User: A glutamine juts from a helix of the target, amid isoleucines and glutamates. The target is the small ribosomal subunit protein bS6c from Cyanophora, and the binder is a nanobody.

Target sequence: MQVITLQKPSKKITYRTTYILKPSLTEEEITKEIEDYQKLLIDNGAEDIIIENTGKCRLAYLINKQNDGIYFQITYRGANTLVNILQRRMRLSINTLRYQTFKV

Starting nanobody: QVQLVETGGGLVQAGGSLRLSCATSGFLSSALYAGWYRQAPGKERELVASIFKTGNTFYADSVKGRFTISRDNAKNTISLEMNSLKPDDTAVYYCNIVLSSGGGGTNWGQGTQVTVSS

This is the structural model for those sequences.
């Protein structure tokens, strides 16, 4: 019988970040922005990534604001450091107007 | 509203290959993102591969070098070529797309079962 020691500590929590992109962006610019966020998460070990554009009303309610851009949601699972990494990139982006992250 | 139908799954021996196909109900040429996901029993759904409207692709580390995602906008089809399959690849596979106008992401199809025997 082979006894396997328990897996390394891995605090994998599911997070959901909602964000709003400038309304003036072209589809090419929007694509690049969402691509960069997914790549950042993947490169830092995120799992279970789901990208959604769920419509303006739902995202506006979650962020407590309305009608200022193109609304996206990205769900991902991993360490808490992923949240800090993603939010820093969003804060530095000239194309991302607002963002907010919740644990799921 | 976009509808998605996954096909091409089946039973295959380890080391074998499969090609999955995802028929979208339209709109693929305007999709910003398309992805293949998989869910094994008792596990969360995980991203396997994605392709952006730019043509850029991303792959999970567990499938890099073995899987290839592609899209055919004229046929509204997203494909996943899977080579060198392992038992760990056993799962139900799902596709999804994201549009700038909304939709996608949460409109999962029934999926297609891939079973890899050792």
């Amino acid at each position: 019988m082979q006894v396997i020691t328990l897996q390394k500590p891995s605090k994998k929590i599911t997070y959901r970040t909602t964000y709003i992109l400038k309304p003036s962006l072209t589809e090419e610019e929007i694509t690049k922005e969402i691509e960069d966020y997914q790549k950042l998460l993947i490169d830092n070990g995120a799992e279970d990534i789901i990208i959604e554009n769920t419509g303006k009303c739902r995202l506006a309610y979650l962020i407590n604001k309305q009608n200022d851009g193109i609304y996206f949601q990205i769900t991902y699972r991993g360490a808490n450091t992923l949240v800090n990494i993603l939010q820093r990139r969003m804060r530095l982006s000239i194309n991302t107007l607002r963002y907010q992250t919740f644990k799921v | 509203q976009v509808q998605l139908v996954e096909t091409g799954g089946g039973l295959v021996q380890a080391g074998g290959s499969l090609r999955l196909s995802c028929a979208t109900s339209g709109f693929l040429s305007s999709a910003l993102y398309a992805g293949w996901y998989r869910q094994a029993p008792g596990k969360e759904r995980e991203l396997v591969a994605s392709i952006f409207k730019t043509g850029n692709t991303f792959y999970a580390d567990s499938v890099k070098g073995r899987f290839t995602i592609s899209r055919d906008n004229a046929k509204n089809t997203i494909s996943l070529e899977m080579n060198s399959l392992k038992p760990d690849d056993t799962a139900v596979y799902y596709c999804n797309i994201v549009l700038s106008s909304g939709g996608g992401g949460t409109n999962w199809g029934q999926g297609t079962q891939v079973t890899v025997s050792s």

How do they meet?

Expert: That glutamine is the target's Gln38. The nanobody's CDR1 and CDR2 loops cover its helix, while CDR3 and part of the framework follow the neighbouring strand, from Ile50 to Asn53. Numbering runs sequentially along each chain, not by an antibody scheme. Every structure and verdict here comes from prediction, not from an assay.

User: The binder's Phe52, in CDR2, rests against the target's Thr31, Ile34, Glu35, Gln38 and Ile51. Would Phe52His hurt how the nanobody sticks?

Expert: Yes, it's predicted to hurt badly, and no reliable binding pose emerges. Histidine is smaller and more polar, so it probably covers this largely nonpolar patch poorly.

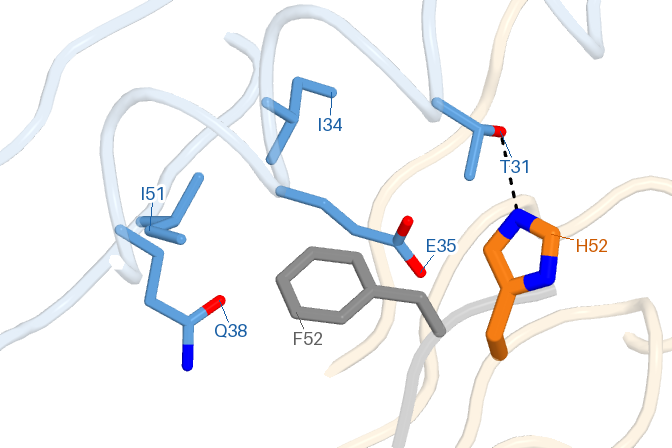
Phe52His, with the old side chain in gray, the new one in orange and the target's Thr31, Ile34, Glu35, Gln38 and Ile51 in blue. Here and below, any dashes link polar atoms that lie close in one sampled model; the discussion ignores those that don't recur across predictions.

User: Leu32, in CDR1, nestles among the target's Glu27, Ile30, Ile34 and Phe72, while Ser101, in CDR3, grazes its Asn53. Judge the Leu32Arg and Ser101Gln variant: does binding drop?

Expert: Yes, predicted binding drops sharply, and the model cannot place the nanobody with confidence. Burying arginine's charge in a greasy hollow is a plausible cause, but this trial cannot separate the two substitutions.

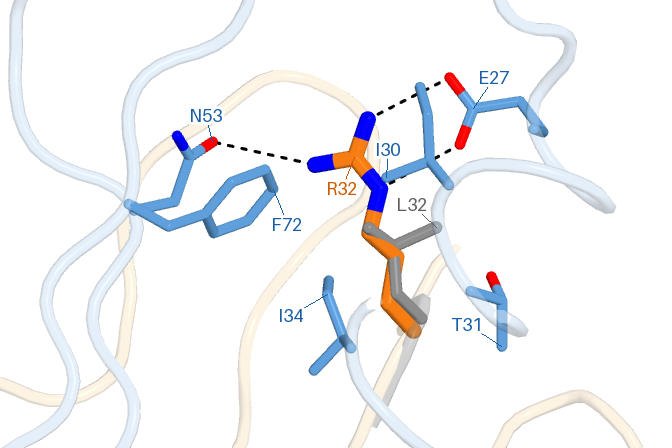
Leu32Arg beside the target's Glu27, Ile30, Ile34 and Phe72.

User: Val98, in CDR3, leans on the target's Ile51. Good or bad for binding: Val98Tyr?

Expert: Very bad, by prediction, with no trustworthy pose. Tyrosine's long, rigid ring may not fit against the strand. The starting nanobody remains the working design.

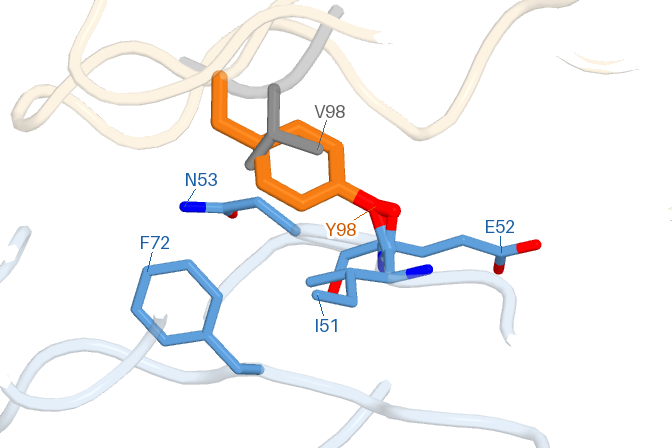
Val98Tyr near the target's Ile51, Glu52, Asn53 and Phe72.

User: Back to Phe52, lying across the target's helix and Ile51. Would Phe52Asp hurt?

Expert: Yes, a large loss is predicted, and the complex has no dependable arrangement. Aspartate gives up the ring and brings a negative charge near the target's Glu35, both likely to be costly.

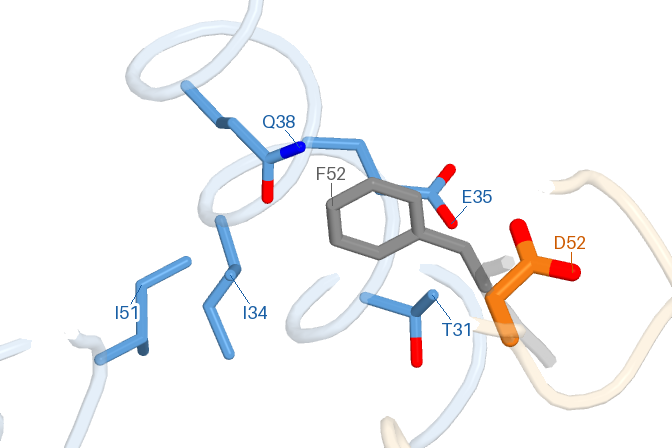
Phe52Asp with the target's Thr31, Ile34, Glu35, Gln38 and Ile51.

User: Tyr33, in CDR1, hydrogen-bonds to the target's Gln38 and touches its Ile51. Does binding drop with Tyr33Lys?

Expert: No, it climbs in the prediction, and this becomes the working design. Lysine keeps the bond to Gln38 and lets go of Ile51. Its positive charge may suit this acidic face of the target, although it forms no salt bridge.

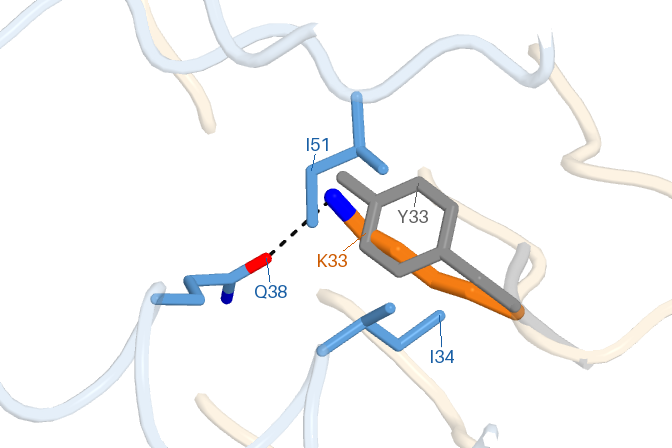
Tyr33Lys among the target's Ile34, Gln38 and Ile51.

User: Val98 now touches the target's Phe72 as well as Ile51. Is Val98Leu good or bad?

Expert: Neither, as modelled, so valine stays. Leucine keeps those neighbours and reaches the target's Ile34, Glu52 and Asn53, while the binder's Tyr37 loses its hydrogen bond to the backbone of target Ile49. The changes may cancel out. There seems to be room for a slightly larger aliphatic side chain, though not for tyrosine.

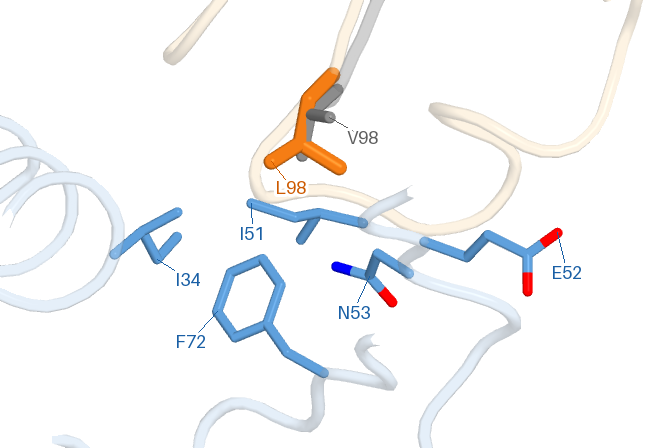
Val98Leu with the target's Ile34, Ile51, Glu52, Asn53 and Phe72.

User: Leu28, in CDR1, has no lasting contact with the target. Thr54, in CDR2, sits against the target's Thr31 and hydrogen-bonds to its Glu35. Would Leu28Ile with Thr54Ser hurt?

Expert: No, the pair should help, actually, and both enter the working design. Ile28 also stays clear of the target, and Ser54 keeps the bond to Glu35 without resting on Thr31. These contacts don't explain the gain, and neither substitution can take the credit alone.

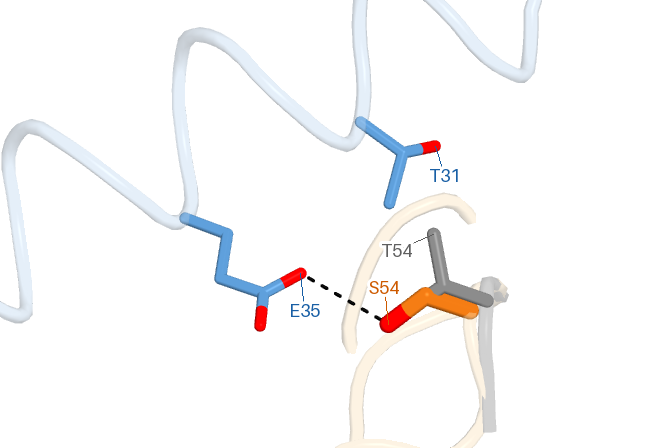
Thr54Ser next to the target's Thr31 and Glu35.

User: In CDR3, Ser100 lies against the target's Glu27 and hydrogen-bonds to it, with a backbone bond to Asn53 too. Gly102 just brushes that Asn53. Judge Ser100Thr with Gly102Ala: does binding drop?

Expert: Yes, it is predicted to drop, so neither is kept. Thr100 holds the backbone bond but loses Glu27, and Ala102 only skims the target's Asn53, Thr54 and Gly55. The binder's Val98 gains contact with Phe72, but its Leu99 loses a backbone bond to Asn53 and its Tyr37 leaves Ile50. Either added methyl group could be nudging the loop out of place.

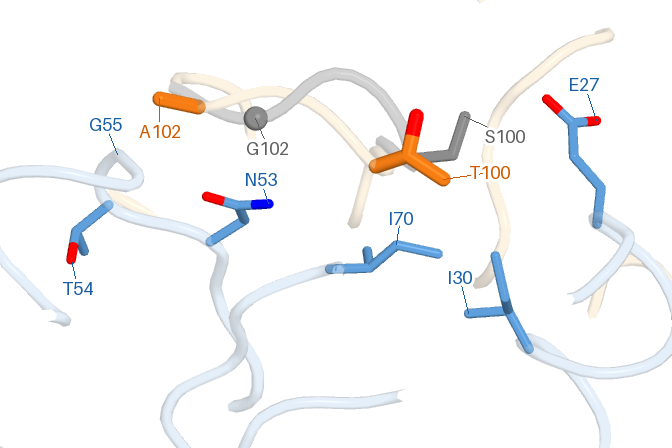
Ser100Thr and Gly102Ala near the target's Glu27, Asn53, Thr54 and Gly55.

User: Asn56, in CDR2, touches the target's Glu35 and hydrogen-bonds to it. Good or bad: Asn56Tyr?

Expert: Neither good nor bad in the prediction, and asparagine stays. Tyrosine lies along the target's Glu35 and Lys39 without the hydrogen bond, and the binder's Lys53 slips off Thr31. The ring's added surface may roughly repay those losses.

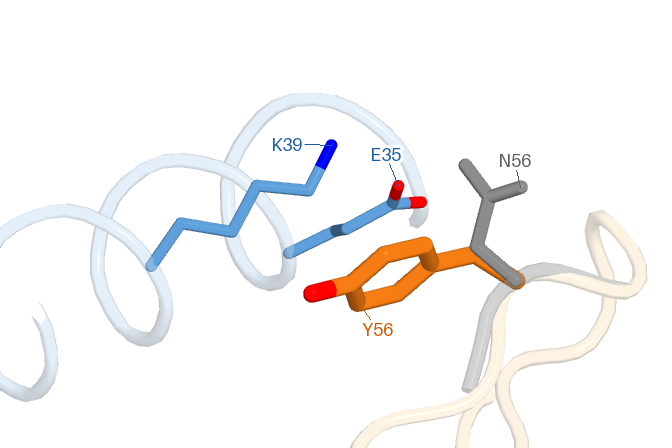
Asn56Tyr alongside the target's Glu35 and Lys39.

User: Ser54 also hydrogen-bonds to the target's Glu35. Would Ser54Lys hurt?

Expert: Yes, it's predicted to hurt a great deal. Lysine loses that bond and only grazes the target's Glu28, while the binder's Leu32 loses touch with Ile30. Threonine and serine both offer a hydroxyl close to the backbone, whereas lysine probably overshoots Glu35. An opposite charge is little use in the wrong place.

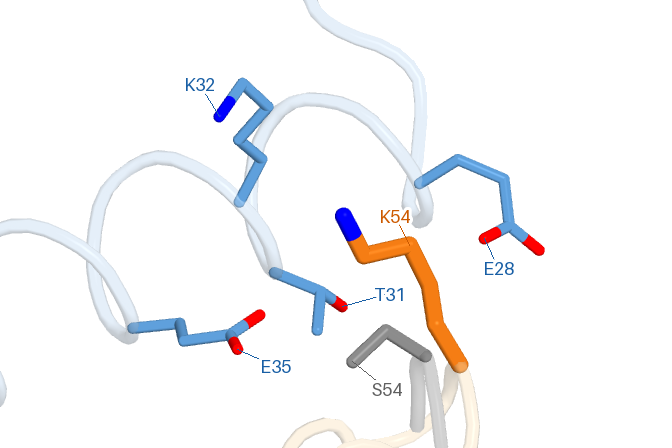
Ser54Lys near the target's Glu28, Thr31, Lys32 and Glu35.

User: Leu99, in CDR3, meets the target through a backbone hydrogen bond to Asn53. Does the Leu99Phe variant lose binding?

Expert: No, computed binding climbs, and Phe99 joins the working design. The backbone bond persists, and the ring makes no contact with the target. In the binder's framework, Arg45 gains a backbone bond to the target's Arg77, and Glu44 comes close to the like-charged Glu47. The binder's Leu32 loses contact with Ile30. Any benefit is presumably indirect, perhaps through the shape of the loop.

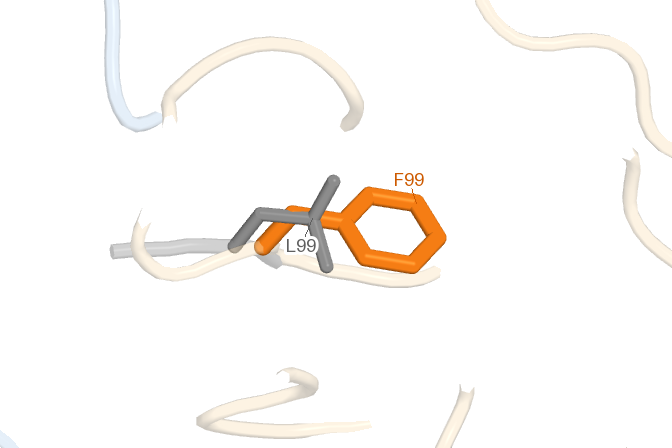
Leu99Phe, with no target residue near enough to be drawn.

User: Ser50, in CDR2, hydrogen-bonds to the target's Gln38. Good or bad for binding: Ser50Trp?

Expert: Bad, and by a wide predicted margin. Tryptophan presses against the target's Gln38, Ile42 and Ile49 but loses the hydrogen bond. The binder's Lys33 now touches Ile51, while its Arg45 loses a salt bridge to Asp48 and its Glu44 moves from Glu47 and Arg77 toward Asp48. The bulky ring likely shifts the nanobody on the target.

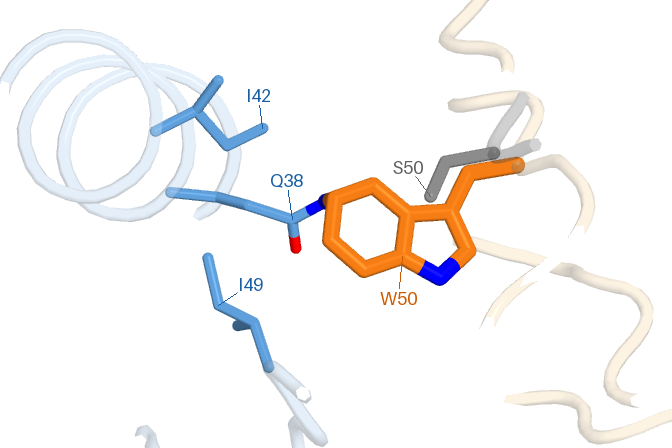
Ser50Trp against the target's Gln38, Ile42 and Ile49.

User: Gly102 has only that faint contact with the target's Asn53. Would Gly102Pro hurt?

Expert: No, likely no real effect, so glycine remains. Proline settles against the target's Gly55, and the binder's Phe58 picks up Glu35 and Lys39. This spot appears to tolerate a rigid residue without rewarding it.

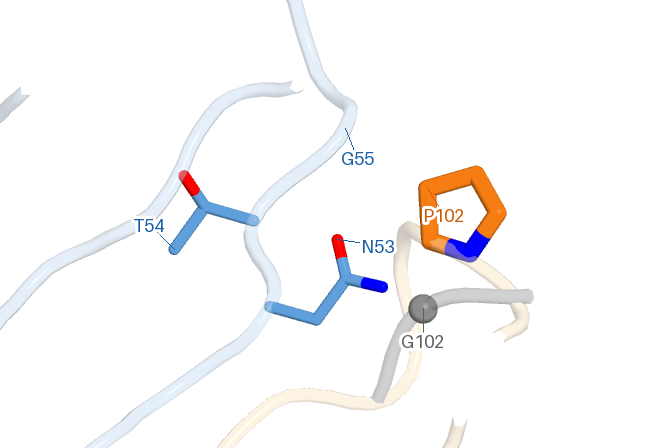
Gly102Pro by the target's Asn53, Thr54 and Gly55.

User: In the working design, Phe52 covers the target's Thr31, Ile34, Glu35 and Gln38. Judge Phe52Leu: does binding drop?

Expert: Yes, steeply in the prediction, and no convincing pose remains. Leucine is nonpolar, yet it fares poorly, as histidine and aspartate do. That suggests this stretch of helix needs a side chain that is broad and flat as well as hydrophobic.

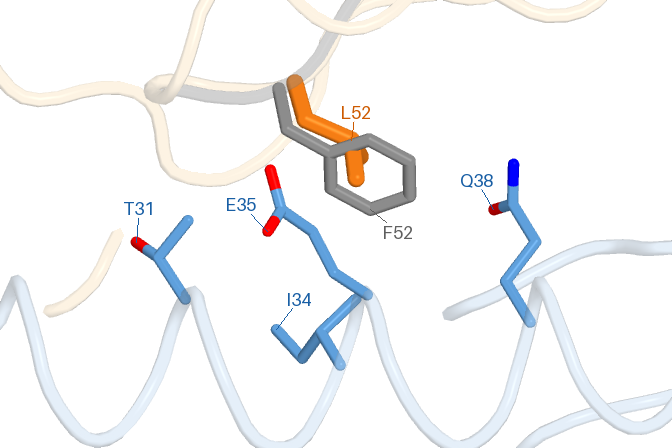
Phe52Leu with the target's Thr31, Ile34, Glu35 and Gln38.

User: Asn96, at the base of CDR3, lightly touches the target's Ile50 and Ile51. Is Asn96Gly good or bad?

Expert: Bad, the prediction says, so asparagine is kept. Glycine makes no persistent contact. The binder's Glu44 and Arg45 lose their salt bridges to the target's Arg77 and Asp48, and Glu44 also leaves Glu47. Asparagine may support the foot of the loop, with glycine loosening it enough to disturb the framework's fit.

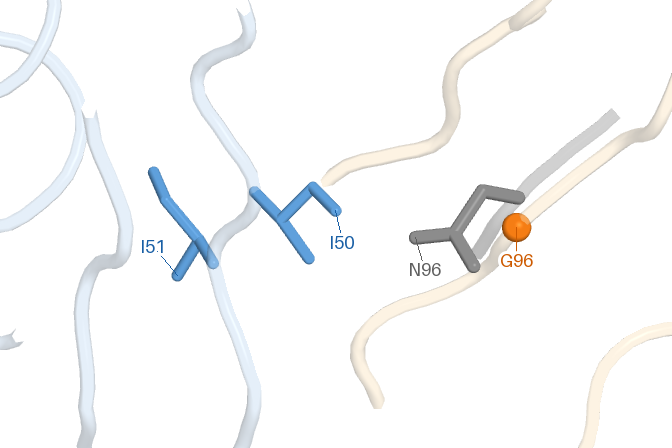
Asn96Gly opposite the target's Ile50 and Ile51.

User: Gly103, in CDR3, forms a backbone-to-backbone hydrogen bond with the target's Asn53. Would Gly103Ser hurt?

Expert: No, predicted binding stays about the same, and the working design is unchanged. Serine makes the same bond, which uses only main-chain atoms and so probably doesn't mind a small side chain.

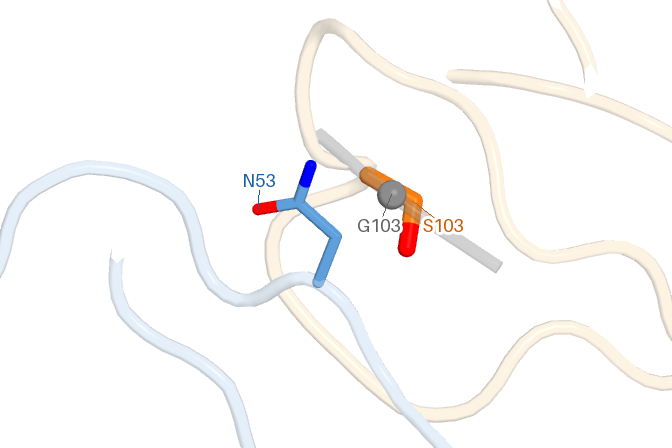
Gly103Ser beside the target's Asn53.

User: Phe52 lies over the target's Thr31, Ile34, Glu35 and Gln38, and Gly104, in CDR3, skims its Glu52. Judge Phe52Asp with Gly104Asn: does binding drop?

Expert: Yes, the predicted drop is large, with no credible pose. Phe52Asp alone does similar damage in the starting nanobody, so it is probably enough to explain this. The effect of Gly104Asn remains unknown.

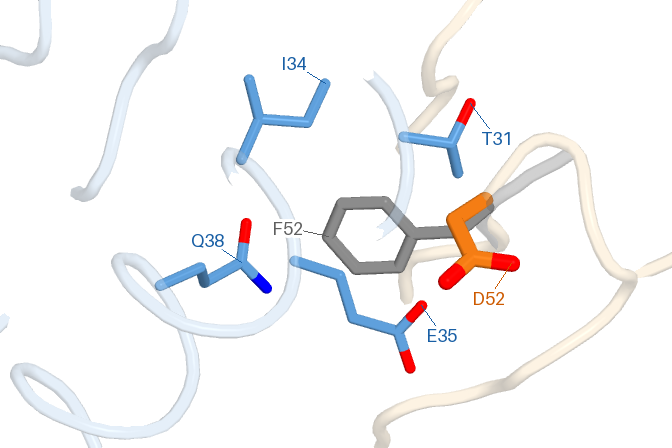
Phe52Asp, with the variant laid onto the earlier design's pose, by the target's Thr31, Ile34, Glu35 and Gln38.

User: Which design comes out best?

Expert: The one carrying Leu28Ile, Tyr33Lys, Thr54Ser and Leu99Phe. It is predicted to bind far better than the starting nanobody, with a confidently modelled interface.

Final sequence: QVQLVETGGGLVQAGGSLRLSCATSGFISSALKAGWYRQAPGKERELVASIFKSGNTFYADSVKGRFTISRDNAKNTISLEMNSLKPDDTAVYYCNIVFSSGGGGTNWGQGTQVTVSS

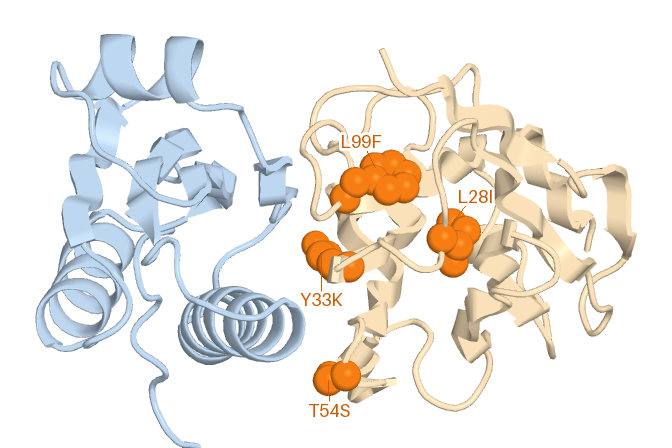
The whole final complex, with the target in pale blue, the binder in pale orange and the side chains that differ from the start as orange spheres.

User: What does this target want from a binder?

Expert: The predictions favor a nonpolar centre with well-placed polar partners around it. On the binder, that means phenylalanine at 52 over the target's helix, an aliphatic residue at 98 against Ile51, and probably leucine at 32 beside Ile34 and Phe72.

Around the centre, they favor the binder's Lys33 and a small Ser50 bonding to Gln38, and a short hydroxyl side chain at 54 for Glu35. The target's Glu27 is met by the binder's Lys53 and Ser100. CDR3 holds the target's Asn53 through backbone bonds, with phenylalanine preferred over leucine at 99 and asparagine over glycine at 96. In the framework, Tyr37 and Trp108 cover the target's Ile50, while Glu44 and Arg45 pair with its Arg77 and Asp48, though none of these framework residues is itself varied. Binder positions 56, 102 and 103 show some latitude.

The predictions argue against giving up the phenylalanine at 52, forcing large rings into 50 or 98, or putting a long side chain like lysine at 54. Extra contacts alone earn little here, especially when they displace a hydrogen bond.